# Editing an antibody Fv against an RNA-binding S4 domain protein

The surface this antibody covers is a patch of strands and adjoining loops, where hydrophobic side chains lie among charged ones and exposed backbone offers hydrogen bonds. It belongs to an RNA-binding S4 domain-containing protein from Blastocatellia, and the sequence shown may be a single domain of that protein.

Target: MRLDLFLKISRLIPRRSLAQRFCDSGQIFVNGMVARSAKNVKAGDLIEIRAREEIRVYRIESVPISKQISKGDAANITLLISQSALPIFLSP

Starting Fv: VH: EVKLVESGGDLVKPGGSLKLSCAASGFTFSDFFMSWVRQTPDKRLEWVATILEDGSRTYYPDSVKGRFTISRDNAKNTLYLQMSSLKSEDTAMYYCARGVFLAFPHFDYWGQGTTVTVSS VL: DIELTQSPSSLTVTAGEKVTMSCKSSQSLLSYNNIINALTWYQQKPGQPPKLLIYWASTRHSGVPDRFTGSGSGRDFTLTISSVQAEDLAVYYCQNGYLGSLTFGAGTKLELK

Every structure and binding outcome here comes from computational prediction, not laboratory measurement. Numbering runs sequentially along each chain. Binder residues are labelled heavy or light, and each variant is made from the template, the best design so far.

At the start, heavy CDR-H3 lies across target L46, E48, R50, I55 and V57. Light CDR-L1 follows the strand from target L79 to I81, and heavy E53 forms a salt bridge with target R50.

## Variant 1

Would the Fv bind better or worse after heavy T to P at position 50 and heavy L to A at position 102?

Prediction: Much worse. In the template, heavy L102 in CDR-H3 rests against target R50, I55 and F89, while heavy T50 in CDR-H2 makes no lasting contact. The variant cannot be placed reliably. Alanine removes hydrophobic bulk and proline may distort the backbone, so either could be responsible.

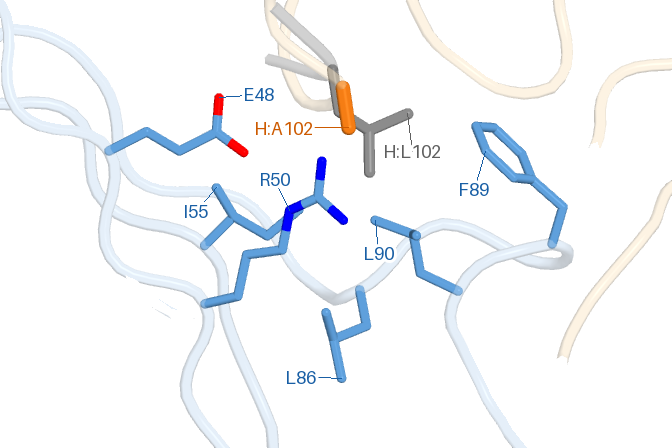
Heavy L to A at position 102 near target R50, I55 and F89, with the old side chain gray, the new one orange and target residues blue. Dashes in these pictures mark polar contacts in a single prediction; the text follows the consensus of the predictions, so the two can differ.

## Variant 2

Which binds more tightly, the template or a variant with light G to I at position 100?

Prediction: Neither; they look equivalent. This CDR-L3 position makes no consistent target contact with either residue, so the added side chain seems to have nothing to grip. The template stays.

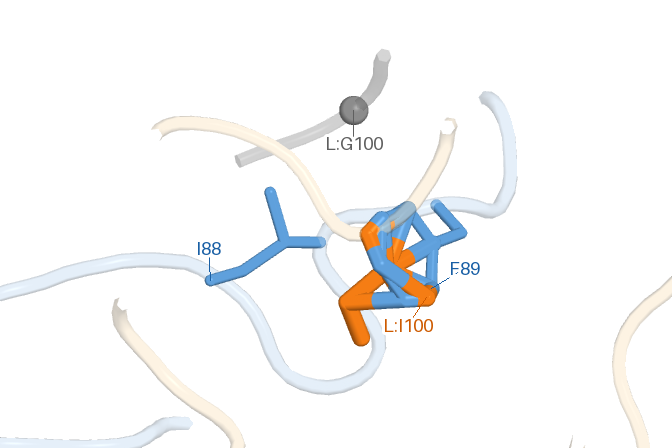
Light G to I at position 100 near target I88 and F89, with the old binder laid onto the new pose.

## Variant 3

Does heavy R to D at position 57 strengthen, weaken or preserve binding?

Prediction: It weakens it. Heavy R57 in CDR-H2 hydrogen-bonds to the backbone of target R52 and leans on target L86. With aspartate, no dependable pose emerges. A short, negative side chain probably suits neither the backbone carbonyl nor the neighbouring leucine.

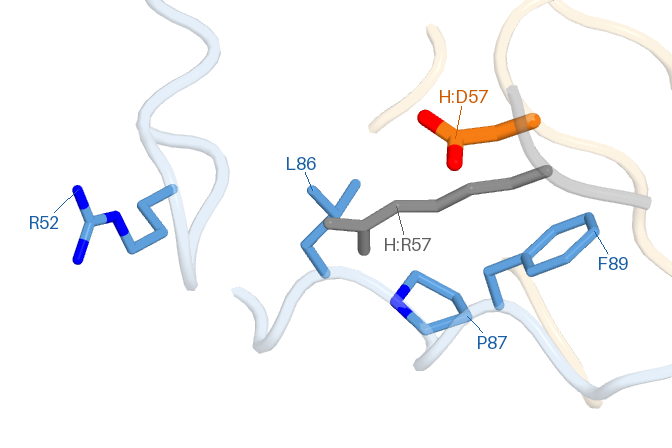
Heavy R to D at position 57, with target R52, L86, P87 and F89.

## Variant 4

How does light L to V at position 102 stack up against the template?

Prediction: Ahead of it. Leucine at this CDR-L3 position has no regular target contact, but valine meets target F89, as heavy W47 and T50 now do too. The smaller side chain may leave room for the ring to settle between the chains. This variant becomes the template.

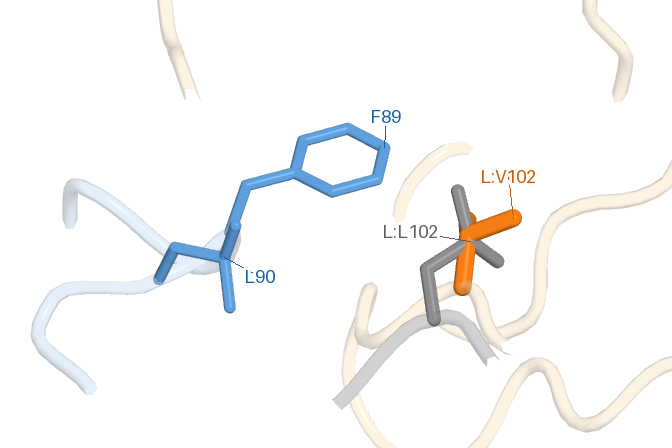
Light L to V at position 102, with target F89 and L90.

## Variant 5

If I introduce heavy F to I at position 101 and light G to T at position 100, does binding go down?

Prediction: Yes, it drops. Heavy F101 in CDR-H3 covers target N31, G32, L46, E48 and V57, whereas isoleucine misses V57 and only grazes the rest. Light T100 loses glycine's faint contact with target I88 and F89. The pose shifts, and several heavy contacts with target F89 disappear. Losing the broad ring is a plausible cause, though the edits are not separated.

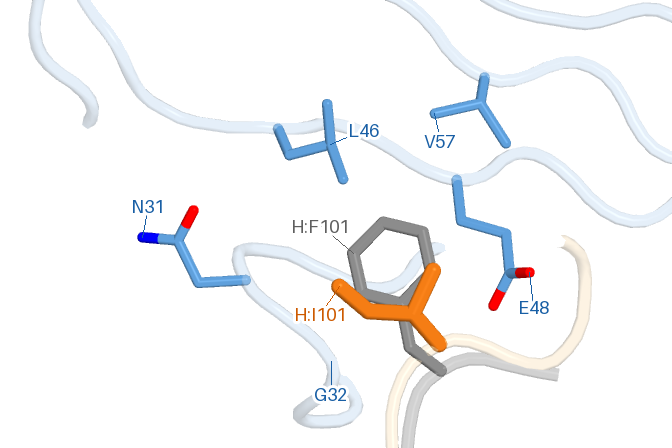
Heavy F to I at position 101, with target N31, G32, L46, E48 and V57.

## Variant 6

Would binding be better or worse after heavy R to I at position 57 and light L to F at position 99?

Prediction: Neither, it should be similar. Heavy I57 gives up the hydrogen bond to target R52 but lies against target L86 and P87. In CDR-L3, light L99 only brushes the target, while phenylalanine reaches target I55, S84 and L86 in a shifted pose. Gains and losses may cancel, and neither edit is kept.

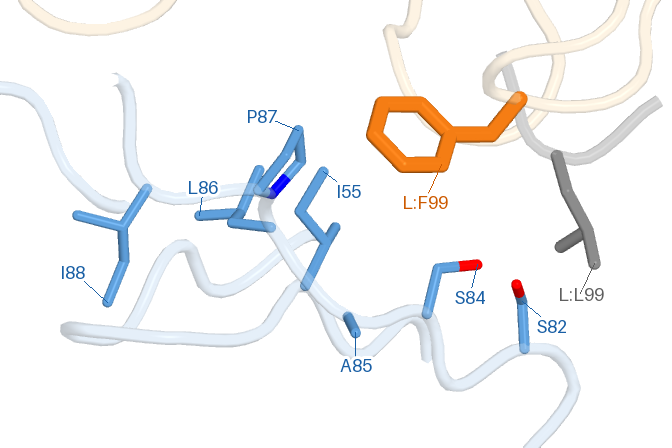
Light L to F at position 99, with target I55, S84 and L86.

## Variant 7

Which binds more tightly, the template or a variant with heavy A to P at position 103?

Prediction: The template does. Heavy A103 in CDR-H3 makes a backbone hydrogen bond to target E48. Proline touches target E48 and V57 but has no amide hydrogen to donate, and neighbouring heavy L102 loses its own backbone bond to that glutamate. The new packing apparently cannot replace these bonds.

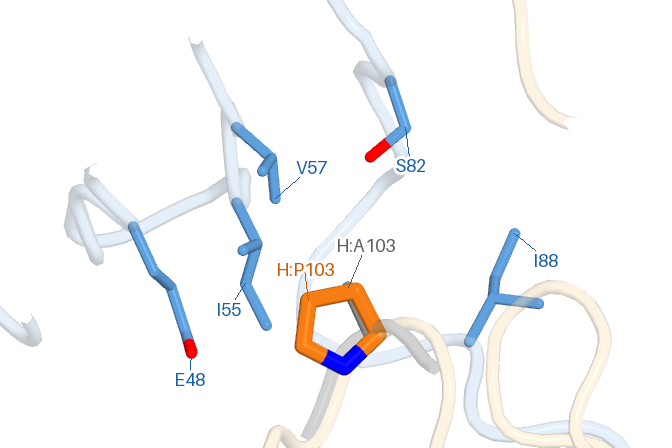
Heavy A to P at position 103, with target E48, I55 and V57.

## Variant 8

Do heavy L to K at position 102 and light N to I at position 33 strengthen, weaken or preserve binding?

Prediction: They weaken it greatly. The model finds no convincing pose. Lysine would bring positive charge to where leucine meets target R50, I55, I88 and F89. In CDR-L1, isoleucine cannot reproduce the side-chain hydrogen bond from light N33 to the backbone of target L80. Either change could be costly.

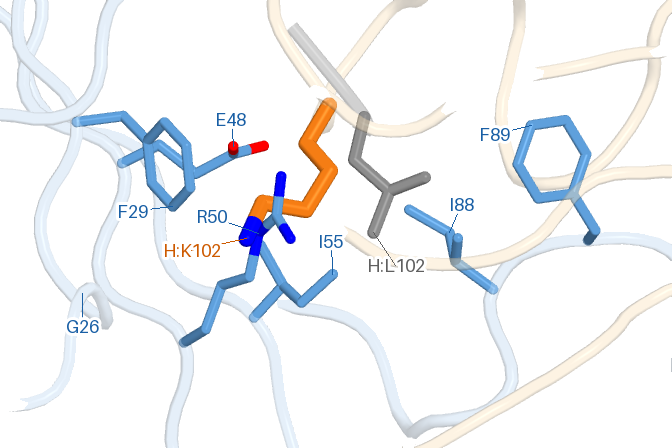
Heavy L to K at position 102 near target E48, R50, I55 and F89, with the variant laid onto the earlier design's pose.

## Variant 9

How does a variant with heavy Y to R at position 59 and light I to T at position 36 compare with the template?

Prediction: Far behind it. Heavy Y59 in CDR-H2 sits against target P87 and F89, and arginine keeps only F89. Light position 36 in CDR-L1 trades packing on target I81 for a hydrogen bond to its backbone. The pose moves, and heavy R57 loses its bond to target R52. Both edits add polarity beside hydrophobic residues, which may explain the decline.

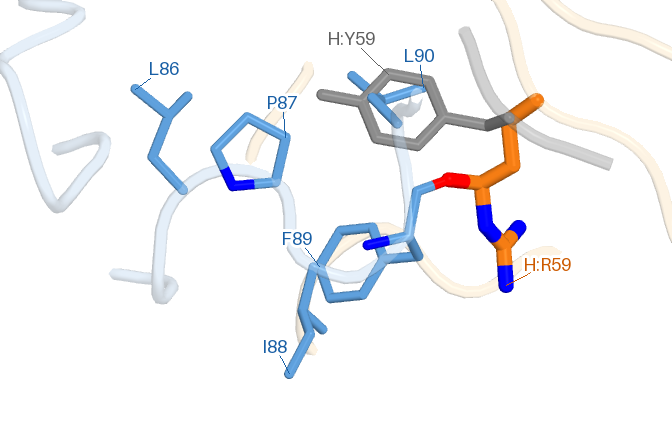
Heavy Y to R at position 59, with target L86, P87 and F89.

## Variant 10

If I introduce light Y to S at position 32 and light V to I at position 102, does binding go down?

Prediction: Yes, it falls. Serine in CDR-L1 keeps the backbone-to-backbone hydrogen bond with target I81 but loses tyrosine's packing on target L80. Light I102, like the original leucine, fails to hold the contact valine makes with target F89. Each edit removes hydrophobic contact, and their shares are unknown.

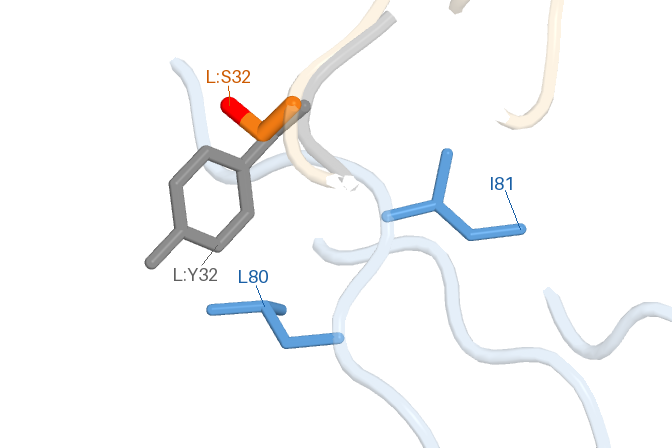
Light Y to S at position 32, with target L80 and I81.

## Variant 11

Would the Fv bind better or worse after light L to W at position 99?

Prediction: Better. Leucine only skims target S82, S84 and I88, whereas tryptophan, with its ring NH, hydrogen-bonds to the backbone of target A85. The pose shifts, and heavy R57 and Y59 gain bonds to the backbone of target L86 and P87, respectively. These seem to outweigh the contacts that heavy W47, T50 and L102 lose with target F89. This variant becomes the template.

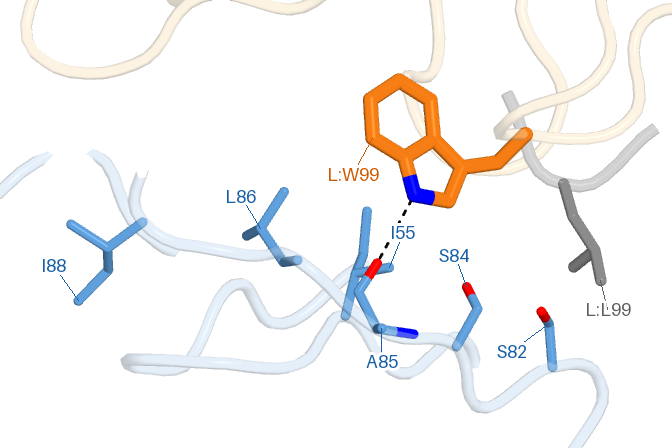
Light L to W at position 99, with target S82, S84, A85 and I88.

## Variant 12

Which binds more tightly, the template or a variant with light Y to L at position 98 and light G to I at position 100?

Prediction: The variant, which becomes the template. Light position 98 in CDR-L3 makes no sustained target contact before or after. Light I100 now rests on target P87, and light W99 gains target I55 as heavy A103 loses it. The same isoleucine makes no difference in variant 2, so it may need the shifted pose, or the edit at position 98 may help indirectly.

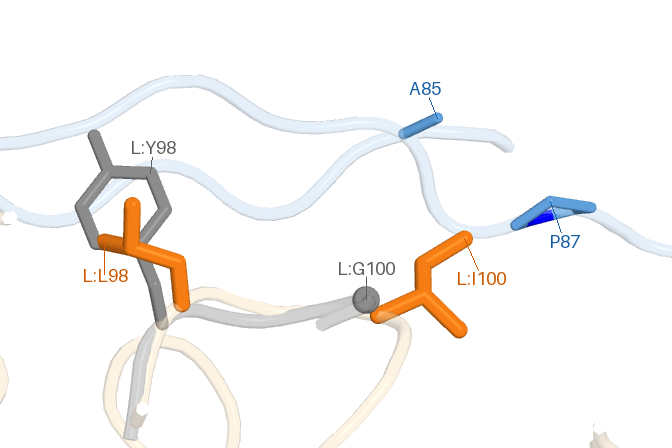
Light G to I at position 100 and Y to L at position 98, with target A85 and P87.

## Variant 13

Do heavy R to I at position 57 and light I to G at position 36 strengthen, weaken or preserve binding?

Prediction: They weaken it sharply. No trustworthy pose remains. Isoleucine cannot make arginine's hydrogen bonds to the backbone of target R52 and L86, and glycine removes the side chain covering target I81. Heavy I57 is tolerated in variant 6, which casts suspicion on the glycine, although the arginine has since gained a bond and may matter more.

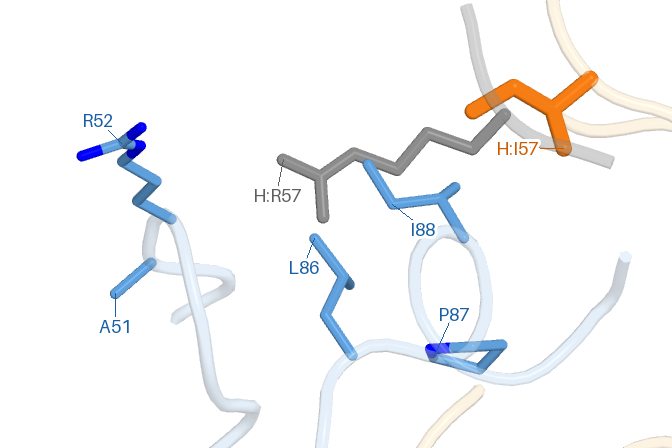
Heavy R to I at position 57, with target R52, L86 and P87.

## Variant 14

How does heavy L to F at position 102 stack up against the template?

Prediction: Far behind it. Phenylalanine still touches target R50 and I55 and adds L86, but the backbone bond to target E48 disappears. Light W99 also loses its hold on target I55 and A85. The larger ring probably crowds a space that leucine shares with the tryptophan.

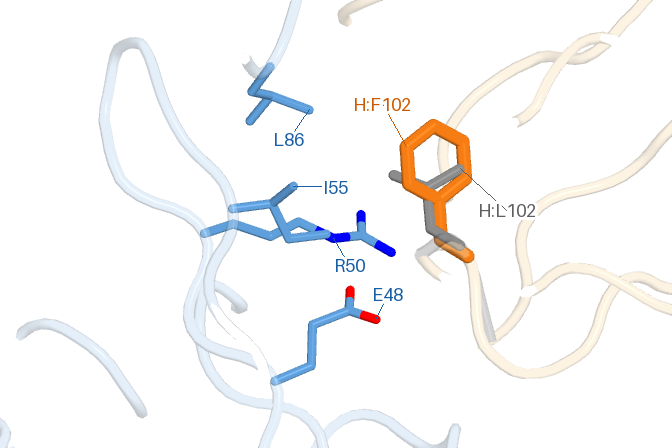
Heavy L to F at position 102, with target E48, R50, I55 and L86.

## Variant 15

If I introduce heavy F to W at position 32, does binding go down?

Prediction: Yes, steeply. Heavy F32 in CDR-H1 lies against target M33, whereas tryptophan loses that contact and just grazes target G32. Heavy R57 gains a bond to the backbone of target P87. The bulkier ring may fit poorly, but the contacts do not fully explain so large a drop.

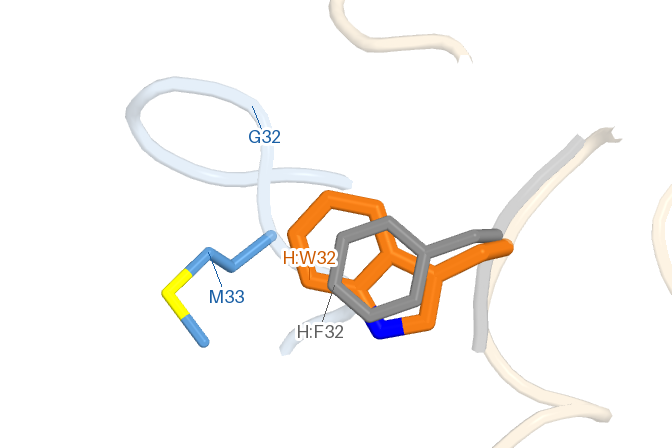
Heavy F to W at position 32, with target G32 and M33.

## Variant 16

Would binding be better or worse after heavy D to L at position 31 and heavy F to L at position 104?

Prediction: Much worse. In the template, heavy D31 in CDR-H1 touches target V34, and heavy F104 in CDR-H3 spans target V57, I81 and S82. The variant's placement is uncertain. Leucine may be too small to bridge those strands, though the edit at position 31 could also contribute.

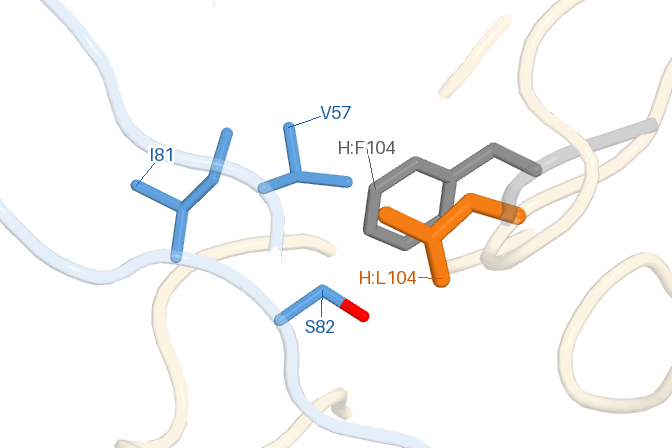
Heavy F to L at position 104, with target V57, I81 and S82.

## Variant 17

Which binds more tightly, the template or a variant with heavy E to V at position 53 and light W to Q at position 99?

Prediction: The template, by a wide margin. Valine in CDR-H2 keeps contact with target F29 and adds V34, but cannot form the salt bridge to target R50. Glutamine loses tryptophan's contacts with target I55, A85 and L86. Heavy D31 gains a backbone bond to target V34, which apparently cannot offset the combined losses.

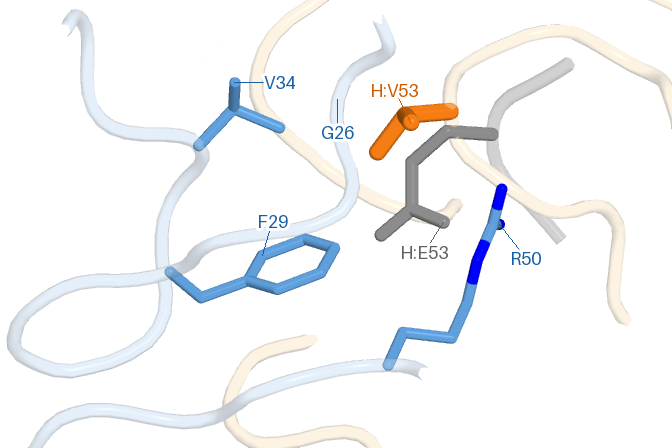
Heavy E to V at position 53, with target F29, V34 and R50.

## Variant 18

Does heavy Y to S at position 59 strengthen, weaken or preserve binding?

Prediction: It weakens it greatly. Tyrosine both packs against target P87 and hydrogen-bonds to its backbone, while serine touches target F89 instead. CDR-H2 gains other contacts with target F89 and L90, but heavy R57 loses its bond to target L86 and heavy F101 leaves target V57. Serine keeps a hydroxyl but probably lacks the reach to hold the target loop in place.

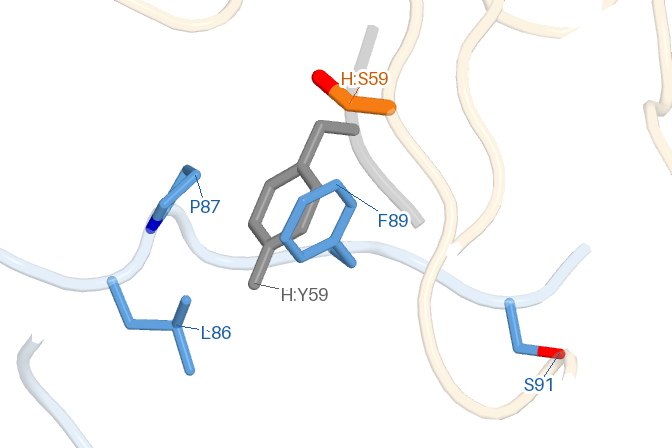
Heavy Y to S at position 59, with target L86, P87 and F89.

## The resulting design

The best design is variant 12, predicted to bind far better than the start, with a confidently modelled interface. Its edits all lie in light CDR-L3: Y to L at position 98, L to W at position 99, G to I at position 100 and L to V at position 102.

Final Fv: VH: EVKLVESGGDLVKPGGSLKLSCAASGFTFSDFFMSWVRQTPDKRLEWVATILEDGSRTYYPDSVKGRFTISRDNAKNTLYLQMSSLKSEDTAMYYCARGVFLAFPHFDYWGQGTTVTVSS VL: DIELTQSPSSLTVTAGEKVTMSCKSSQSLLSYNNIINALTWYQQKPGQPPKLLIYWASTRHSGVPDRFTGSGSGRDFTLTISSVQAEDLAVYYCQNGLWISVTFGAGTKLELK

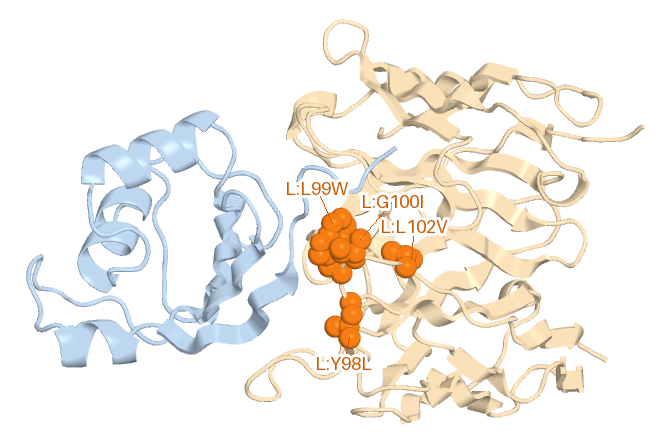
The whole final complex, with the target pale blue, the binder pale orange and side chains that differ from the start as orange spheres.

## What this target wants from a binder

Over the central strands, the predictions favor a hydrophobic CDR-H3 of closely matched shape. Leucine suits heavy position 102, beside target R50 and I55, and its backbone bonds to target E48. Phenylalanines at heavy 101 and 104 cover target L46, V57 and I81, though each is replaced only alongside another edit. Heavy F32 suits target M33.

Along the target loop from A85 to P87, the predictions favor large side chains that both pack and donate hydrogen bonds to backbone: light W99, heavy Y59 and, less strictly, heavy R57. Light I100 adds contact with target P87. Light V102 helps when introduced, although its contact with target F89 does not persist.

Paired edits also support keeping an acid at heavy 53 opposite target R50, and light Y32, N33 and I36 along target L79 to I81.

The predictions disfavor larger rings at heavy 32 and 102, aspartate at heavy 57, serine at heavy 59 and proline at heavy 103. In these models, extra packing rarely pays when it costs an established hydrogen bond or salt bridge.